Biochemist: Which surface of the target does this nanobody cover? Here are the starting sequences.

The target, the bacterial ribonuclease VapC: MEHQRVLIDTSILIDHLRKKQKQKTTFFKLAYNFDCVISAVTKFEFAVGTTPRNREFVEKLLASFPVLPFDALCAQTAVEIYHGLKAKNKLISLPDIFIAATALANDLTLYTLNRKDFERIENLKLGSKW

The nanobody: QVQLVESGGGLVQPGGSLRLSCAASGFKSSKIINNWYRQVPGQGLEWVTSIISDLLSIYADSVKGRFTVSRDNPKSTVSLQMNSLKPEDTGVYYCMARQRRSEDNEHWGQGTQVTVSS

Backbone model:
Amino acid sequence: MEHQRVLIDTSILIDHLRKKQKQKTTFFKLAYNFDCVISAVTKFEFAVGTTPRNREFVEKLLASFPVLPFDALCAQTAVEIYHGLKAKNKLISLPDIFIAATALANDLTLYTLNRKDFERIENLKLGSKW
Amino acid sequence: QVQLVESGGGLVQPGGSLRLSCAASGFKSSKIINNWYRQVPGQGLEWVTSIISDLLSIYADSVKGRFTVSRDNPKSTVSLQMNSLKPEDTGVYYCMARQRRSEDNEHWGQGTQVTVSS
């Protein structure tokens, strides 16, 4: 049976961190059904939010995912996304562009709680089911 | 045919420890999600912990720091180490397993009783 790899973004990890009932989070449902991976950008964004109180939780959670590198193909893909969005006057943040580029360069479906920003990106597969 | 058999339940004083085991057989894939649930008297089933992968286990807040779940893949066994037990941990503990992306085929053990009382 084929196991689908999916890219999850920072918003999904933050939701999991904040909610008390971990079995009801979007992350739990995705990790229950898919092989989840993260981008190097998501590793950075989630880790910079670390406090002394949540350090152990954050480090353990980040250690449980494969981390996809932001390589030259990702950078080239990000340039294409940036120019496409700029031409439409619909730019989104650079970290989100880099996350989307990682998904496209690796042909992965992206799961995020911030779908509206990513829907603007041509050819990006956004997940809606689990 | 998939079968799960729990063992290791019993009577223990508050603050004590127990180790539950779940012996599994008949699975065709190594992509198994293992779970522990408990039936607390007067309440429905309560999720306790899940092994999502060899690198990721997730715990209910009520047991975090006291319970540790582990899996020995060569022996097809799942263990639940329960430390610092409290009377509210009393219940029937069930292991449950399913192959990932096969949500309709949950396999449940028969349960093992854990009683925490003076």

Structural biologist: It covers a mostly helical patch around the target's Phe27, Phe28 and Tyr32, extending to a strand at Asp35 and to the N-terminal loop. Numbering is sequential along each chain, with no antibody scheme. Every structure here is a computed model, and every outcome is a prediction drawn from those models rather than a measurement.

Biochemist: Taking the starting design as the template, what does K31F+N35D do?

Structural biologist: Predicted binding is greatly reduced. In the template's CDR1, Lys31 rests against target His3, and Asn35 hydrogen-bonds to target Tyr32. The candidate has no reliable placement, so I can't say whether the new ring, the new charge or both are responsible.

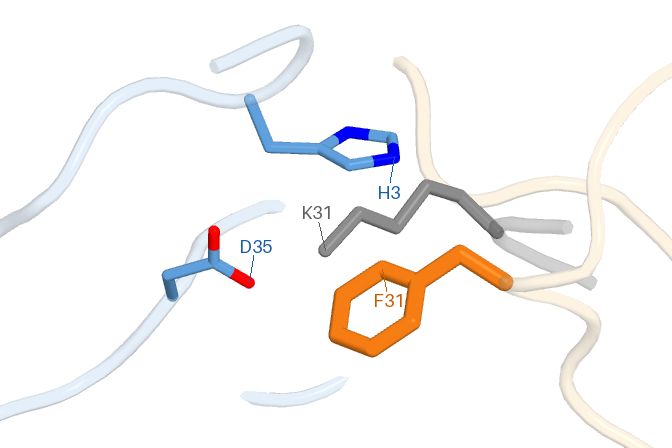
K31F near target His3 and Asp35, with the old side chain gray, the new one orange and target residues blue. Only one of the repeated predictions is pictured each time, with dashes for its possible hydrogen bonds; the text counts only contacts that most of the models share.

Biochemist: What about I52A in CDR2?

Structural biologist: It ranks far worse. Binder Ile52 lies against target Phe28 and Ala31, and with alanine no convincing complex emerges. The shorter side chain probably removes hydrophobic contact that its neighbors in this template can't replace.

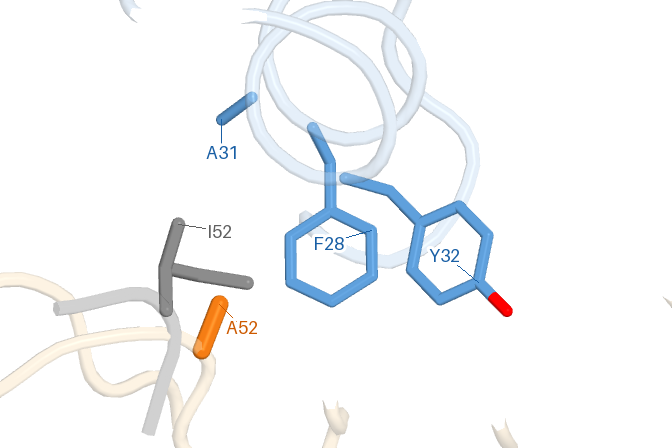
I52A with target Phe28, Ala31 and Tyr32.

Biochemist: And I33M+L56F+R98W+E103D?

Structural biologist: That scores far below the template. Binder Ile33 and Arg98 originally touch target Tyr32, binder Leu56 meets target Phe27 and Ser64, and binder Glu103 has no lasting partner. The larger rings may crowd the interface, but the binding mode is uncertain and no substitution can be singled out.

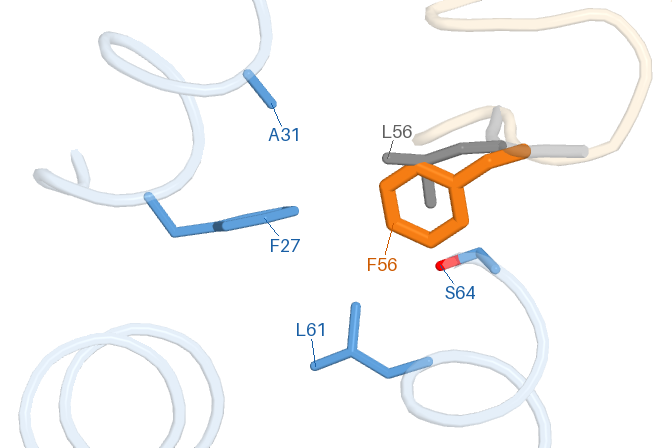
L56F, overlaid on the template's pose, with target Phe27, Ala31, Leu61 and Ser64.

Biochemist: How does S50N fare?

Structural biologist: Predicted affinity decreases sharply. Ser50 in CDR2 sits against target Phe28. A longer, polar amide may fit poorly beside that ring, though there is no dependable model of the candidate to confirm it.

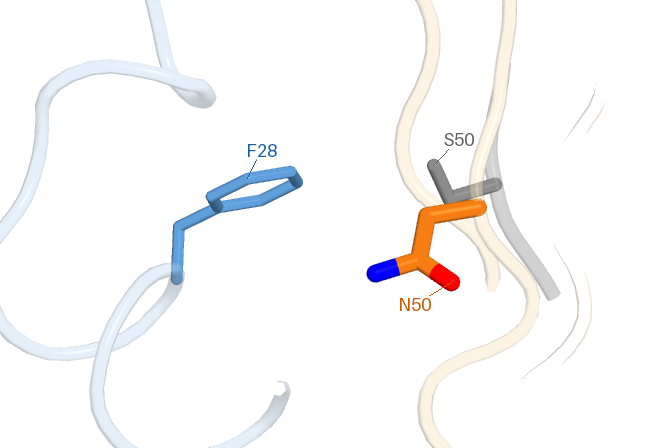
S50N beside target Phe28.

Biochemist: What happens with N35I?

Structural biologist: It ranks far worse, and its position on the target is unresolved. Isoleucine can't make the side-chain hydrogen bond that binder Asn35 offers target Tyr32, which suggests the amide matters in this template.

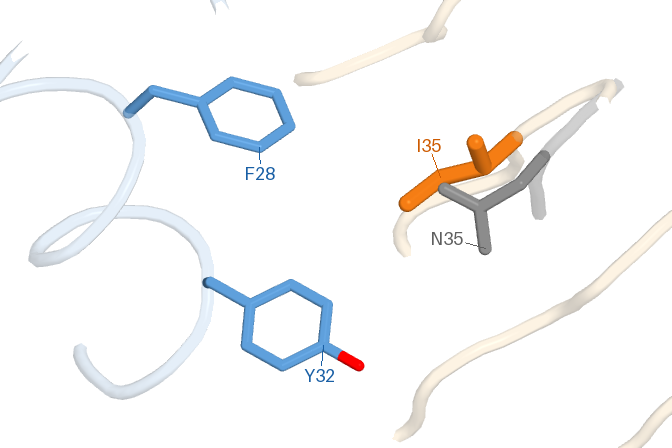
N35I with target Phe28 and Tyr32.

Biochemist: And L56H?

Structural biologist: Predicted binding is essentially unchanged, so the template stays. Where leucine touches target Phe27 and Ser64, histidine hydrogen-bonds to target His16 and meets target Phe57 and Leu61. Binder Ile52 gains target Phe27, binder Ser53 bonds to target Ser64, and binder Leu55 shifts from Ser64 to Ala63, while binder Ser50 loses target Phe28. The gains and losses seem to cancel.

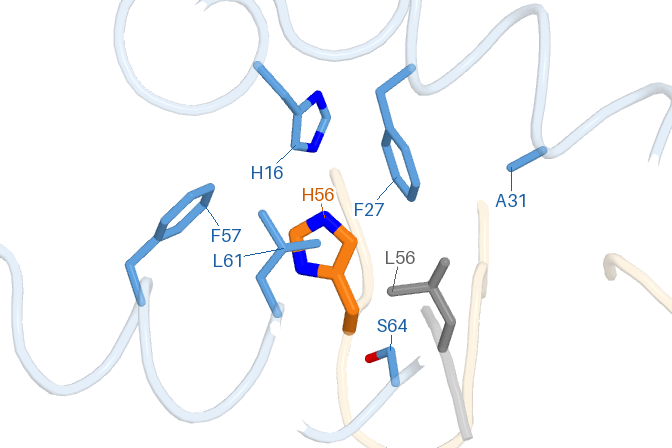
L56H among target His16, Phe27, Ala31, Phe57, Leu61 and Ser64.

Biochemist: What does K31Y+L55G give?

Structural biologist: A large decrease in predicted affinity, with no trustworthy placement. A bulky ring replaces the lysine beside target His3, and glycine removes the leucine side chain that touches target Ser64, perhaps loosening CDR2 too. Either could contribute.

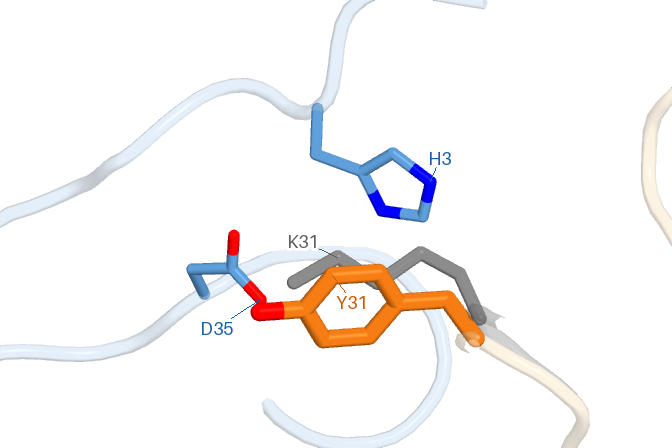
K31Y, overlaid on the template's pose, with target His3 and Asp35.

Biochemist: How about K31F+L55V+I58V+R101G?

Structural biologist: It scores far below the template. Besides altering the residues facing target His3 and Ser64, it shortens binder Ile58, which contacts target Lys22 and Phe28, and removes the CDR3 arginine lying against target Phe34. Lost packing is plausible, but the complex is too uncertain to show it.

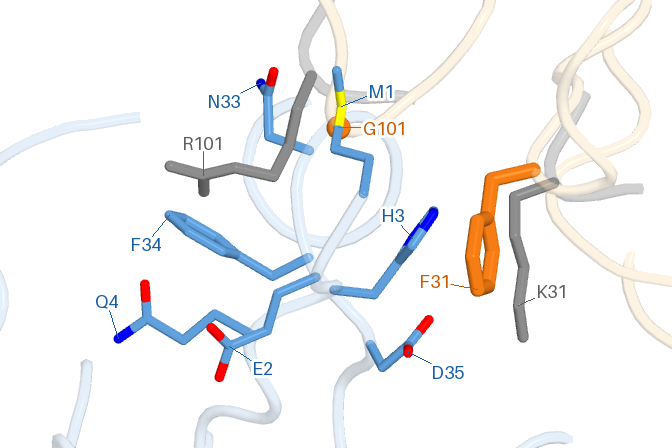
R101G and K31F, overlaid on the template's pose, near target His3, Phe34 and Asp35.

Biochemist: And K31L+I33F+L55G+I58F?

Structural biologist: Predicted binding is again much reduced. Phenylalanines replace the isoleucines facing target Tyr32 and Phe28, while the binder loses Lys31's charge and Leu55's side chain. Without a credible arrangement of the two proteins, the contacts can't explain the result.

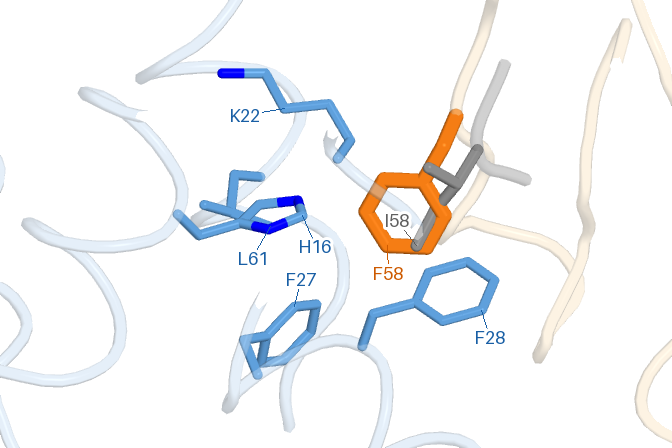
I58F with target His16, Lys22, Phe27, Phe28 and Leu61.

Biochemist: What about R98H+R101Y in CDR3?

Structural biologist: Predicted binding is improved, and this candidate becomes the template. Binder His98 keeps arginine's contact with target Tyr32. Where binder Arg101 touches target Phe34, Tyr101 lies against target Met1 and His3 and hydrogen-bonds to the backbone of Gln4. Binder Lys31 gains a salt bridge to target Asp35, while binder Leu55 leaves target Ser64. Tyrosine's ring and hydroxyl may suit the target's N-terminal loop, but neither substitution is tested alone.

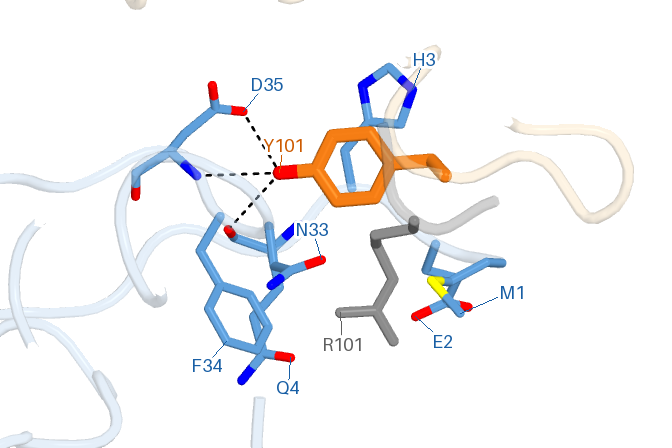
R101Y with target Met1 through Gln4 and Asn33 through Asp35.

Biochemist: On that template, what does I33F+I52A+I58F+R100K do?

Structural biologist: It ranks better, and all four substitutions carry forward. Binder Phe33 extends isoleucine's contact with target Tyr32 to Phe28 and Ala31. Binder Phe58 keeps target Phe28 and trades Lys22 for His16 and Phe27. Binder Lys100 preserves arginine's salt bridge to target Asp35, its contact with Asn33 and its hydrogen bonds to the Ala31 and Phe34 backbone. Framework Trp47 gains target Phe28, binder Leu55 regains target Ser64, and binder Tyr101 moves its packing from target Met1 to Gln4.

Binder Ala52 loses touch with target Phe28. Since I52A alone ranks far worse, I infer that the new rings compensate, perhaps using the vacated space. Those rings also appear in a poorly ranked candidate, so context matters.

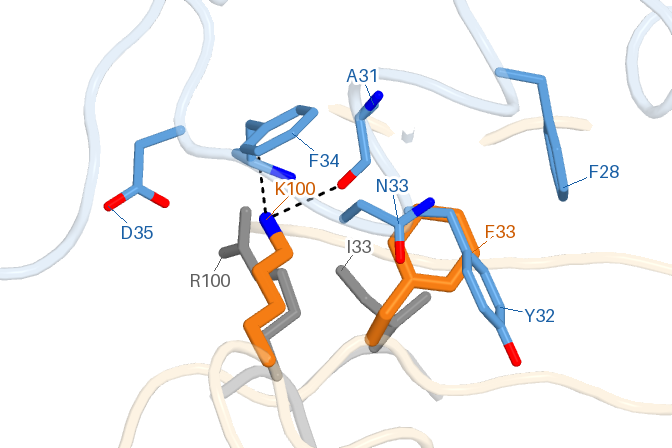
R100K and I33F with target Phe28 and Ala31 through Asp35.

Biochemist: How does Q99D compare?

Structural biologist: It scores far below the new template. Neither side chain at this CDR3 position holds a contact with the target. Binder Lys31 loses target His3, binder Tyr101 swaps packing against target Gln4 for a hydrogen bond to Asp35, and binder Leu55 gains target Ala63. These shifts don't explain so large a drop; the added charge might disturb the loop.

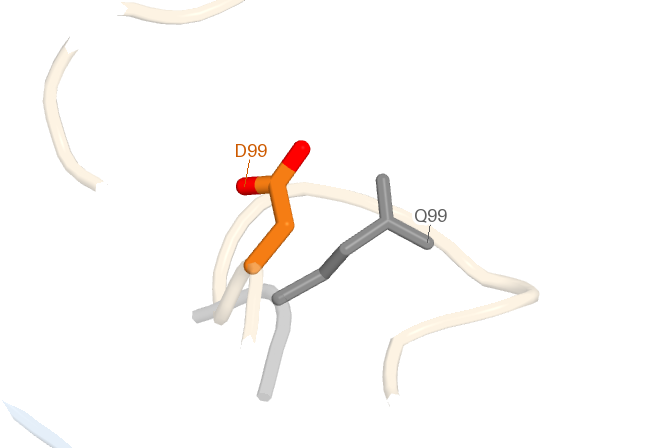
Q99D, with no target residue close enough to draw.

Biochemist: And N34M+Q99D?

Structural biologist: It ranks worse than the template. Neither position engages the target before or after. The shifts seen with Q99D recur, and binder Trp47 loses target Phe28. The drop is smaller than with Q99D alone, so Met34 in CDR1 may partly offset it, for reasons the contacts don't reveal.

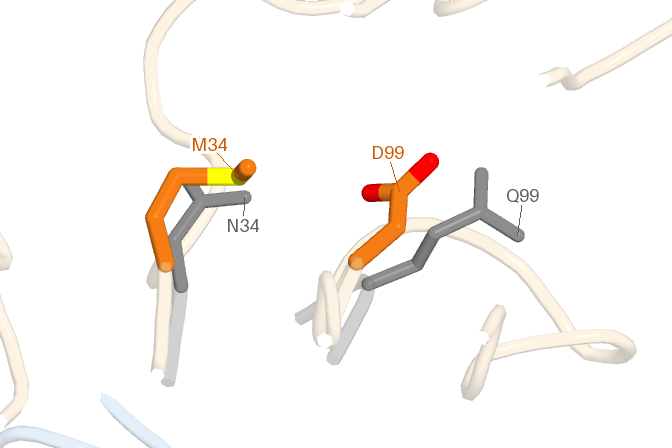
N34M and Q99D, with no target residue close enough to draw.

Biochemist: What comes of S30G+H98Y+K100R+Y101G?

Structural biologist: Predicted affinity decreases steeply. Binder Tyr98 still touches target Tyr32 but lacks histidine's bond to its backbone. Binder Arg100 keeps only target Asn33, losing the salt bridge and backbone bonds, and Gly101 gives up tyrosine's hold on target Gln4, Phe34 and Asp35. Binder position 30 has no stable contact either way. Arginine makes those bonds at position 100 in an earlier template, so the loss probably reflects a wider disturbance of CDR3.

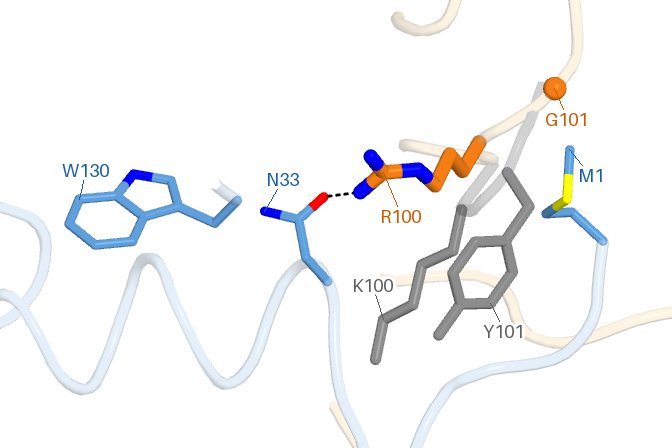
K100R and Y101G, with the template overlaid on the new pose, near target Met1, Asn33 and Trp130.

Biochemist: What does S57E do?

Structural biologist: Predicted affinity increases, and the substitution is kept. Ser57 in CDR2 has no consistent partner, whereas the longer, negatively charged glutamate forms a salt bridge with target Lys60, a likely source of the gain. Binder Leu55 also picks up target Ala63, and binder Tyr101 reaches target Met1 and Glu2, while binder Lys31 loses target His3.

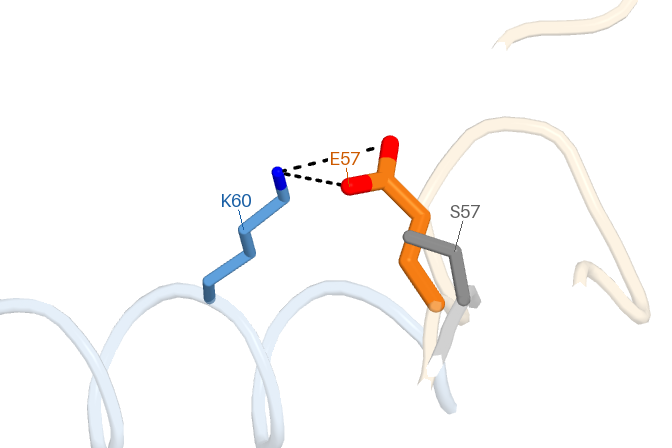
S57E with target Lys60.

Biochemist: Which design ranks best overall?

Structural biologist: That last candidate, which carries I33F+I52A+S57E+I58F+R98H+R100K+R101Y. It scores far above the starting design, although confidence in its modeled interface is only moderate.

Its sequence: QVQLVESGGGLVQPGGSLRLSCAASGFKSSKIFNNWYRQVPGQGLEWVTSIASDLLEFYADSVKGRFTVSRDNPKSTVSLQMNSLKPEDTGVYYCMAHQKYSEDNEHWGQGTQVTVSS

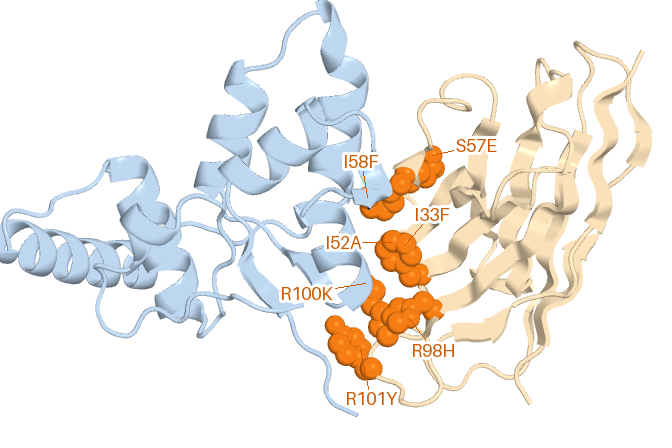
The whole final complex, with the target pale blue, the binder pale orange and side chains that differ from the start as orange spheres.

Biochemist: So what does this target want from a binder?

Structural biologist: The predictions favor aromatic side chains over the target's Phe27, Phe28 and Tyr32: binder Phe33 and Phe58, supported by Trp47 and Leu56, with a small serine at 50. In CDR3 they favor His98 bonding to the backbone of target Tyr32, a positive residue at 100 pairing with target Asp35, and Tyr101 along the target's N-terminus. Binder Glu57 pairs with target Lys60, and binder Glu106 hydrogen-bonds to target Tyr32.

On the binder, they disfavor asparagine at 50, isoleucine at 35, aspartate at 99, and trimming Ile52 by itself. Candidates with a hydrophobic or aromatic residue at 31, or glycine at 55 or 101, also rank far worse, though those substitutions only appear in combinations.